# Editing a minibinder against a Leucobacter RES domain protein

The binder covers a mixed surface on a RES domain-containing protein from Leucobacter: largely hydrophobic strands, bordered by loops and helices that carry acidic side chains and arginines. All structures here are predictions, and the binding outcomes are computed from them rather than measured.

Target sequence: MSEFLPPPDAAAFPDLERDAGWVREVPPGTALARIFRAGGPHPAAWHSFRTYGPLDARFDPHPEPPGDAPGDGVLYAVLEQADVVQDTASAFAACMLEVFQATRIVRRTSGAPTLAVFESTRALRLLDLSDSDWVAVAGGNGAISSGDRMASRAWARAIRTRYPSLDGVISASSVVPSARVVALWSPAMDVLPQHPLAQLRLDRDELTGAINRIAERYGYVVLP

Starting minibinder, 63 residues: MLTEKELKRKIEEAKSIEEALKYLEEFSGVDMSKYDTSHLTLKQFKNLFRVAGYYVYAFLKPK

Modelled complex:
């Protein structure tokens, strides 16, 4: 049973200047990784900020009810982790577990799941929901990262409104708590390079070994 | 033989992609001479390694 996340109270949200530790500054040239679907019913590109929402993702900033909100785009990625030793704890592994968590089945072809790795072109300013005490000061708790997604989205909207210049948020993954998931919001659109550092379909034969090792470790099933 | 931890340290400390590929070849037994890295800086290669670990060769184009 997850802890209850109360509704956000923007009046309790402090000025960020009060504590520099609440904002994580990710230096330029830092790698981010994401798996997106290049096919299927809602095909995307590696650089697409999704303006239609909110959908079922935890930190969608879009106003209710679901609709197109051009100023409230979102792009999800996993931040690379320099201290990770094993490949099954890599950013690629975290992307896989996040994207396929609903069924725990890695379908390598359906919807053309595609890994992109890209580098930030400038420093990112991200509200740190897991490695700072901002959430506690603001009247929330750790359920923002791991609890009910609808409750977390209410906080995302309040954060986006209260701190309109932030590039987004960084949070522990609810699936892989050691991983850091980034939700980049529309102010971060200028951070993306023209080309990703790598872009690979998950059905690429060279990825078979890595996918199988990750799936075996975490009890996921791999299908074509 | 290198452990994964030793490989990570050596890749992070490497001063060229050629040096890093040598360590990867030693660790994995995969012939790295068949991969084209001419489009990558050393920093970019290290970033790919941090994302994928020793499977980084899957991200490289063959010659």
């Amino acid at each position: 049973m997850s802890e209850f996340l109360p509704p956000p109270d923007a009046a309790a949200f402090p000025d960020l200047e009060r504590d520099a530790g609440w904002v994580r500054e990710v230096p330029p040239g830092t790698a981010l990784a994401r798996i997106f679907r290049a096919g299927g019913p809602h095909p995307a590109a590696w650089h697409s900020f999704r303006t239609y929402g909110p959908l079922d993702a935890r930190f969608d900033p879009h106003p209710e009810p679901p609709g197109d909100a051009p100023g409230d785009g979102v792009l999800y990625a996993v931040l690379e982790q320099a201290d990770v030793v094993q490949d099954t704890a890599s950013a690629f592994a975290a992307c896989m577990l996040e994207v396929f968590q609903a069924t725990r089945i890695v379908r390598r072809t359906s919807g053309a799941p595609t890994l992109a790795v890209f580098e930030s072109t400038r420093a990112l300013r991200l509200l740190d929901l897991s490695d700072s005490d901002w959430v506690a000061v603001a009247g929330g708790n750790g359920a923002i990262s791991s609890g009910d997604r609808m409750a977390s989205r209410a906080w995302a909207r309040a954060i986006r409104t209260r701190y309109p210049s932030l590039d987004g948020v960084i949070s522990a993954s609810s699936v892989v708590p050691s991983a850091r998931v980034v939700a980049l919001w529309s102010p971060a659109m200028d951070v993306l390079p023209q080309h990703p550092l790598a872009q690979l379909r998950l059905d690429r034969d060279e990825l078979t070994g890595a996918i199988n090792r990750i799936a075996e470790r975490y009890g996921y099933v791999v299908l074509p | 033989m290198l452990t994964e931890k030793e490989l990570k340290r050596k890749i992070e400390e490497a001063k060229s992609i050629e040096e890093a590929l040598k360590y990867l070849e030693e660790f994995s037994g995969v012939d790295m001479s068949k991969y084209d890295t001419s489009h990558l800086t050393l920093k970019q290669f290290k970033n790919l390694f941090r994302v994928a670990g020793y499977y980084v060769y899957a991200f490289l184009k063959p010659k």

Each round edits the best design so far and is compared with it. Edits are discarded unless described as kept.

## Round 1: p.Leu48Asn and p.Tyr55Trp

The predicted effect of p.Leu48Asn with p.Tyr55Trp on binding is strongly unfavorable. Leu48, in the binder's third helix, rests against target Val117 and Leu197, which polar asparagine only grazes. In the following binder loop, Trp55 retains the tyrosine's partners, so lost hydrophobic packing at position 48 is the likelier cause.

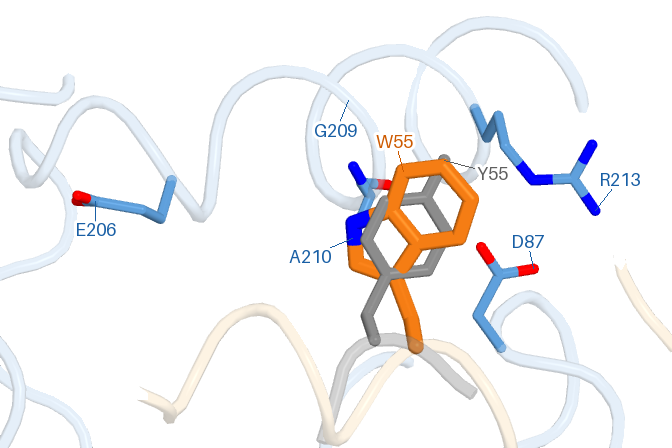
The p.Tyr55Trp edit, with the old side chain gray, the new one orange, and target residues including Asp87, Ala210 and Arg213 blue. Only one of the repeated predictions is pictured each time, with dashes for its possible hydrogen bonds; a bond that most other predictions lack is treated as absent in the text.

## Round 2: p.Gln44Ile and p.Tyr54Glu

According to the prediction, the p.Gln44Ile, p.Tyr54Glu variant binds worse than the starting design. Isoleucine in the third helix cannot reproduce the glutamine's hydrogen bond to target Glu119. Binder loop residue Glu54 gains a salt bridge to target Arg213, but repulsion from nearby Asp87 may offset it.

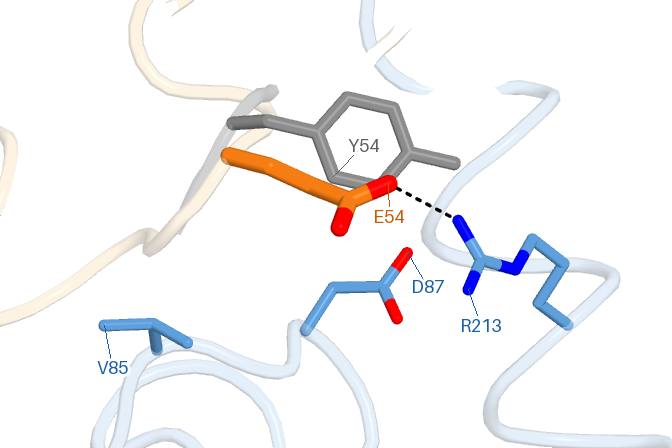
The p.Tyr54Glu edit beside target Val85, Asp87 and Arg213.

## Round 3: p.Leu40Glu and p.Leu60Glu

With p.Leu40Glu and p.Leu60Glu, the complex is expected to be much less stable. These loop leucines lightly touch target Leu197 and Arg204, respectively, whereas neither glutamate finds a lasting partner and the binder shifts. Such light contacts hardly explain so large a loss.

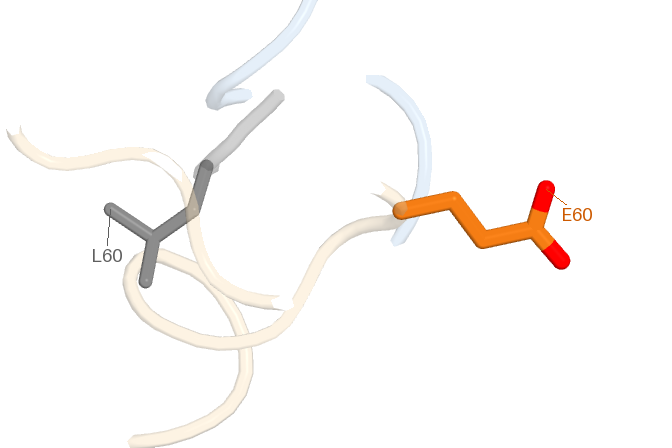
The p.Leu60Glu edit, with the old binder overlaid on the new pose.

## Round 4: p.Ala58Gly and p.Phe59Ile

The computed effect of p.Ala58Gly with p.Phe59Ile on binding is unfavorable. Binder loop residue Phe59 spans target Leu115, Ala198 and Leu200, while the smaller isoleucine holds only Leu200. Glycine loses the alanine's backbone hydrogen bond to target Arg204 and may loosen the loop.

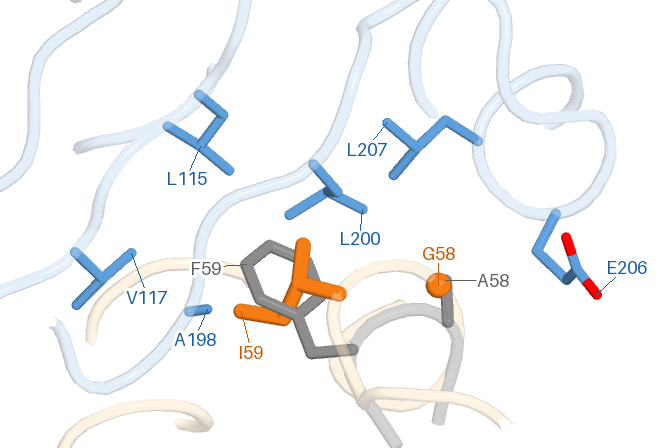
The p.Phe59Ile and p.Ala58Gly edits near target Leu115, Leu200 and Glu206.

## Round 5: p.Tyr55Leu and p.Ala58Glu

The p.Tyr55Leu, p.Ala58Glu variant is predicted to bind far worse than the starting design. Leucine loses the tyrosine's contact with target Gly209. Glutamate leaves the alanine's target partners, Arg204 and Glu206, for Ala210 and a salt bridge with Arg213, which apparently cannot compensate.

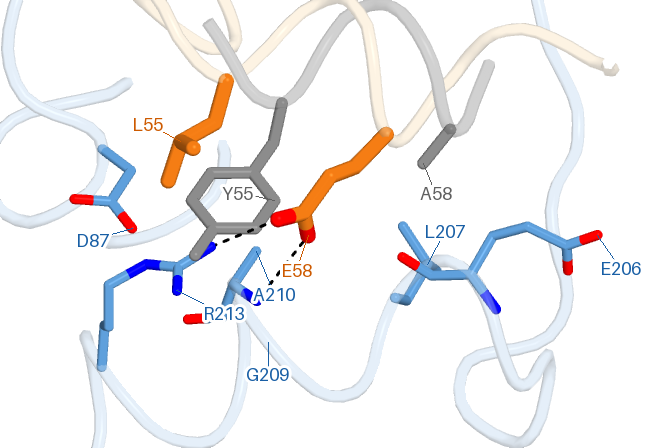
The p.Tyr55Leu and p.Ala58Glu edits near target Glu206, Gly209 and Arg213.

## Round 6: p.Asn47Lys and p.Gly53Gln

If the binder acquires p.Asn47Lys and p.Gly53Gln, the modelled complex is more stable, and both are kept. Lysine in the third helix preserves the hydrogen bond to the target's Gly29 backbone and replaces the one to Glu119 with a salt bridge. In the loop, glutamine lies against target Val84, Val85 and Asp87, where glycine offers almost nothing. Charge pairing, added packing or both could account for the gain.

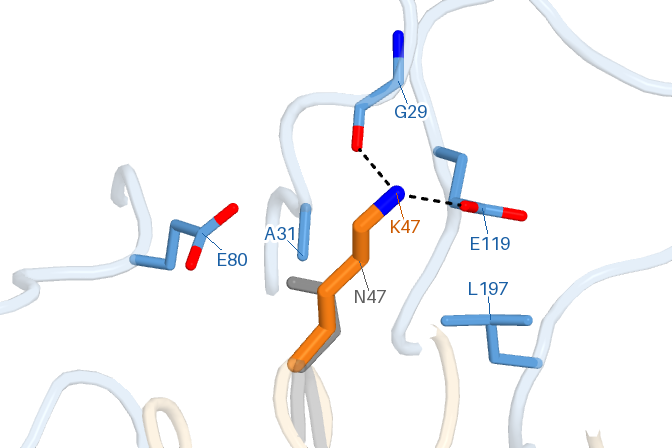
The p.Asn47Lys edit beside target Gly29, Ala31 and Glu119.

## Round 7: p.Lys47Ile and p.Tyr55Phe

The predicted effect of p.Lys47Ile with p.Tyr55Phe on binding is unfavorable. Isoleucine still touches target Glu119 but forms neither the salt bridge nor the hydrogen bond to Gly29. Phenylalanine, lacking the hydroxyl, keeps target Gly209 and Ala210 but loses charged Asp87 and Arg213.

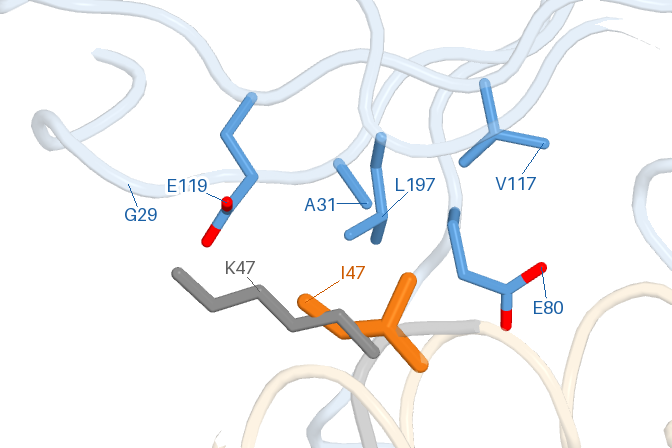
The p.Lys47Ile edit near target Ala31, Glu119 and Leu197.

## Round 8: p.Gln44Ile and p.Ala58Lys

According to the prediction, the p.Gln44Ile, p.Ala58Lys variant binds far worse than the best design so far. Beforehand, the glutamine bonds to target Glu119 and the alanine fits against target Glu206 and Leu207. The variant cannot be placed reliably, so its contacts offer no explanation.

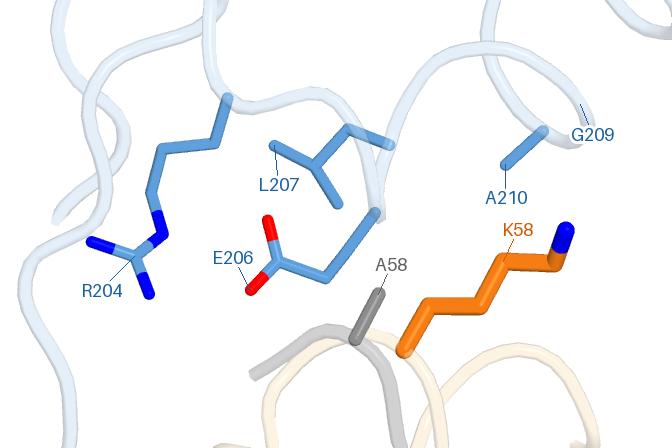
The p.Ala58Lys edit with target Arg204, Glu206 and Leu207.

## Round 9: p.Leu48Tyr and p.Tyr55Leu

With p.Leu48Tyr and p.Tyr55Leu, the complex is expected to be much less stable. The binder shifts: its Tyr48 only brushes target Leu197, and its Leu55 leaves the target helix for Val117. Tyrosine may be too bulky for the site that suits binder Leu48.

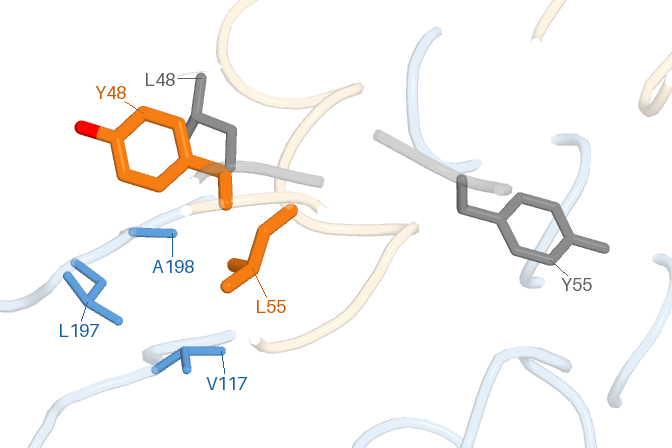
The p.Tyr55Leu and p.Leu48Tyr edits near target Val117 and Leu197, with the old binder overlaid on the new pose.

## Round 10: p.Leu48Ala and p.Ala58Gly

The computed effect of p.Leu48Ala with p.Ala58Gly on binding is strongly unfavorable. Position 48 loses target Val117 and Leu197, position 58 leaves target Glu206 and Leu207, and the binder moves. Trimming both side chains plausibly removes packing that holds it in place.

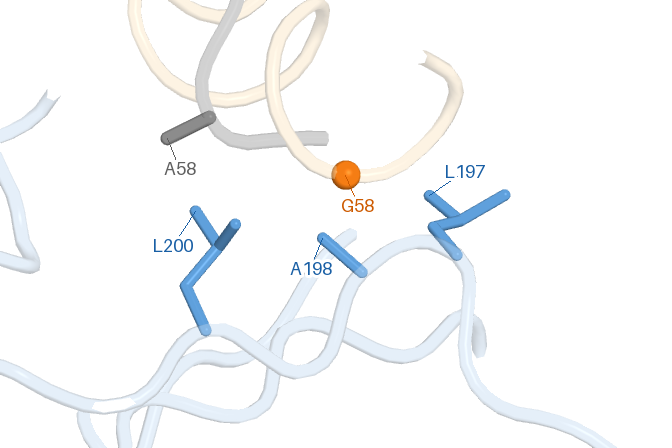
The p.Ala58Gly edit near target Leu197, Ala198 and Leu200, with the old binder overlaid on the new pose.

## Round 11: p.Lys8Leu and p.Ala58Tyr

The p.Lys8Leu, p.Ala58Tyr variant is predicted to bind far worse than the best design so far. Lys8, in the binder's first helix, donates hydrogen bonds to the target backbone at Ala82 and Val84, which leucine's side chain cannot do. Tyrosine adds contact with target Ala210 but forfeits the backbone bond to Arg204.

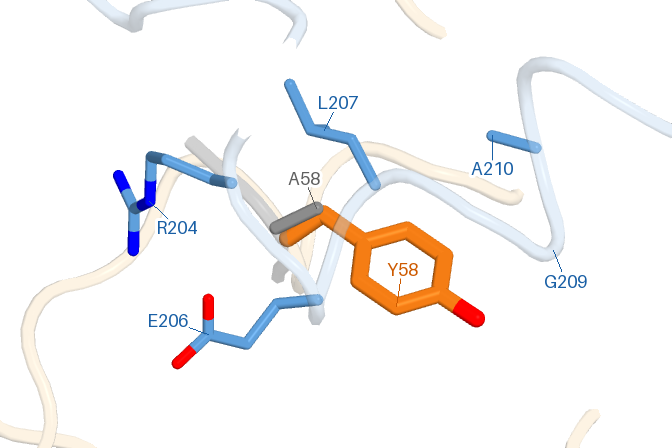
The p.Ala58Tyr edit beside target Arg204, Glu206 and Ala210.

## Round 12: p.Leu40Phe and p.Leu60Val

If the binder acquires p.Leu40Phe and p.Leu60Val, the modelled complex is much less stable. Position 40 still only skims target Leu197, while position 60 loses its backbone hydrogen bond to target Arg204. Valine branches close to the backbone and may distort this loop.

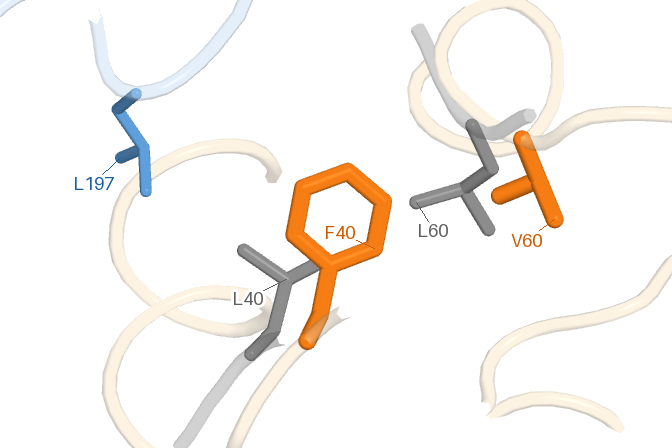
The p.Leu60Val and p.Leu40Phe edits with target Leu197.

## Round 13: p.Lys8His and p.Glu18Asp

The predicted effect of p.Lys8His with p.Glu18Asp on binding is favorable, and both are kept. Histidine retains the hydrogen bond to target Ala82 and packing against Val85, but loses Val84. Position 18, in the binder's second helix, has no stable target contact before or after. The contacts do not readily explain the gain.

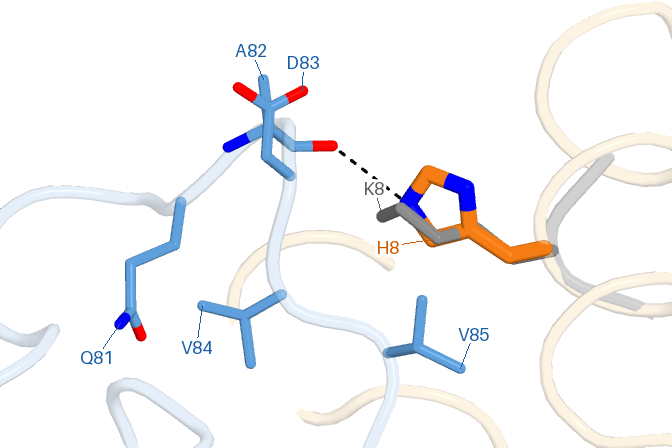
The p.Lys8His edit beside target Ala82, Val84 and Val85.

## Round 14: p.His8Leu and p.Lys47Ile

According to the prediction, the p.His8Leu, p.Lys47Ile variant binds far worse than the best design so far. Both new side chains still touch the target, but the hydrogen bonds to its Ala82 and Gly29 disappear, as does position 47's salt bridge. Binder Lys43 pairs with target Glu119 instead, apparently without making up the loss.

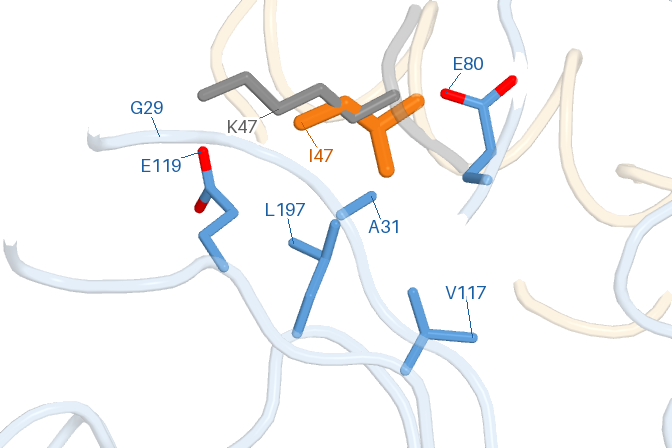
The p.Lys47Ile edit near target Gly29, Glu119 and Leu197.

## Round 15: p.Gln44Met and p.Lys47Arg

With p.Gln44Met and p.Lys47Arg, the complex is expected to be less stable. Methionine loses the hydrogen bond to target Glu119. Arginine preserves the salt bridge but leans against target Leu197, which binder Leu48 no longer holds. Either the missing bond or the rearranged packing could be responsible.

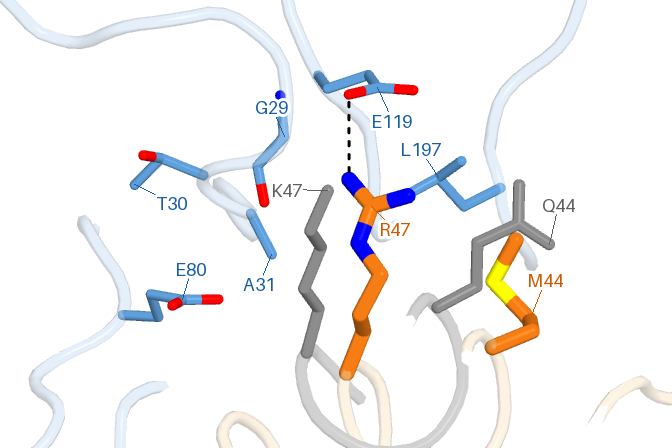
The p.Lys47Arg and p.Gln44Met edits near target Gly29, Glu119 and Leu197.

## Round 16: p.Gln53Ala and p.Leu60Gln

The computed effect of p.Gln53Ala with p.Leu60Gln on binding is strongly unfavorable. The short alanine gives up a hydrogen bond to the target's Val84 backbone and packing against Val85. Position 60 trades its bond to target Arg204 for contacts with Ala198 and Gln199, so the loop may lose two anchors.

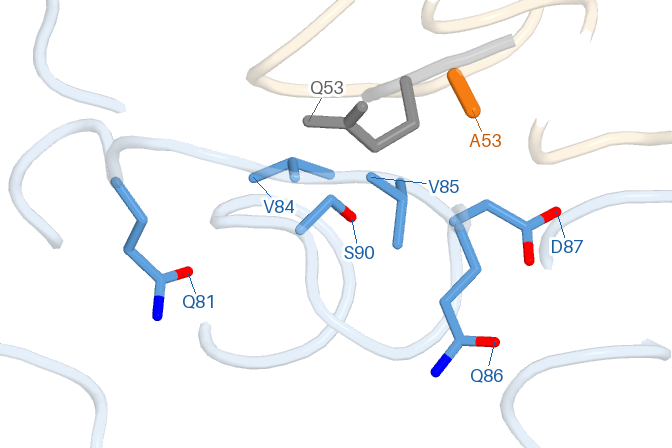
The p.Gln53Ala edit beside target Val84, Val85 and Asp87.

## Round 17: p.Tyr55Phe and p.Phe59Arg

The p.Tyr55Phe, p.Phe59Arg variant is predicted to bind far worse than the best design so far. Binder Phe59 sits among target Phe92, Leu115, Val117, Leu200 and Leu207, a hydrophobic patch that probably rejects a charge. Arginine leaves it and the binder shifts. Position 55 loses its partners, including a hydrogen bond to the target's Gly209 backbone.

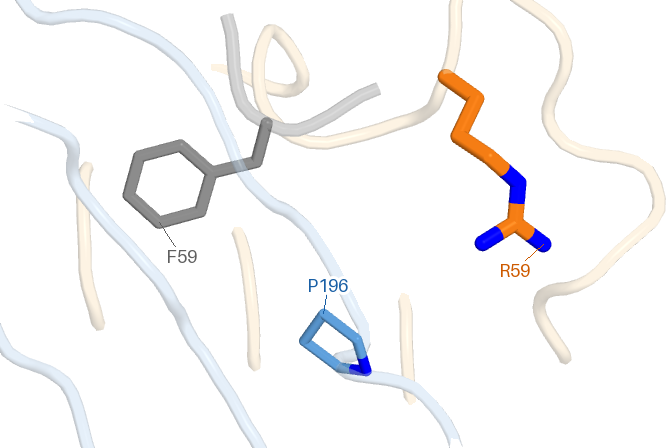
The p.Phe59Arg edit near target Pro196, with the old binder overlaid on the new pose.

## Round 18: p.Lys22Ala and p.Tyr54Ser

If the binder acquires p.Lys22Ala and p.Tyr54Ser, the modelled complex is more stable, and both are kept. The tyrosine only grazes target Asp87, whereas the small serine hydrogen-bonds to it through both backbone and side chain. Position 22, in the binder's second helix, has no lasting target contact, so serine is the likelier contributor, although it is not tested alone.

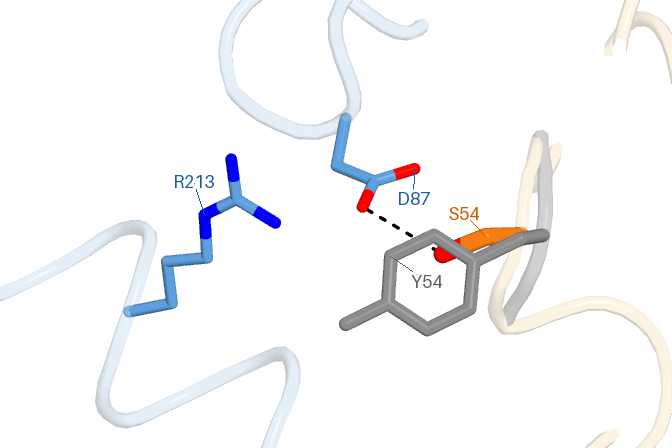
The p.Tyr54Ser edit beside target Asp87 and Arg213.

## The final design and what the predictions favor

The best design overall carries p.Lys8His, p.Glu18Asp, p.Lys22Ala, p.Asn47Lys, p.Gly53Gln and p.Tyr54Ser. It is predicted to bind far better than the starting design, with a confidently modelled interface.

Final sequence: MLTEKELHRKIEEAKSIDEALAYLEEFSGVDMSKYDTSHLTLKQFKKLFRVAQSYVYAFLKPK

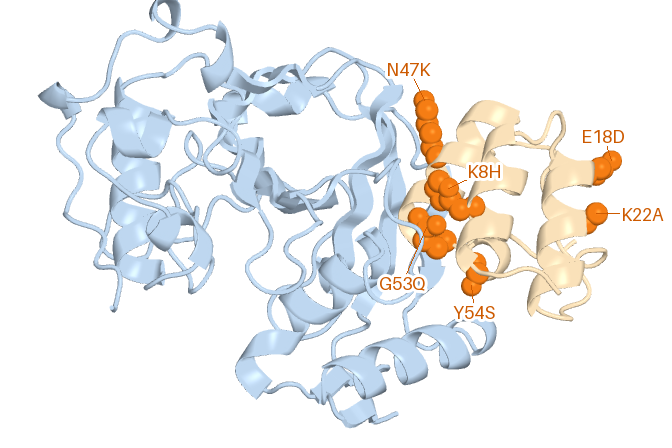
The final complex, with the target pale blue, the binder pale orange, and side chains that differ from the start as orange spheres.

Because edits come in pairs, preferences at single positions are inferences. The predictions favor a hydrophobic center, with binder Leu48, Val51 and Phe59 covering the target strands around Val117. Beside it, they favor tyrosine at binder position 55 against the target helix, compact alanine at 58 and leucine at 60, the last two bonding through their backbones to target Arg204.

Around this center, they favor polar side chains with specific partners: Gln44 and Lys47 for target Glu119, Arg50 for target Glu80, His8 and Gln53 for the target backbone at Ala82 and Val84, and Ser54 for target Asp87. They argue against nonpolar replacements at binder positions 8, 44 and 47, resizing 48 or 58, replacing Tyr55 or Leu60, and placing a charge at 59.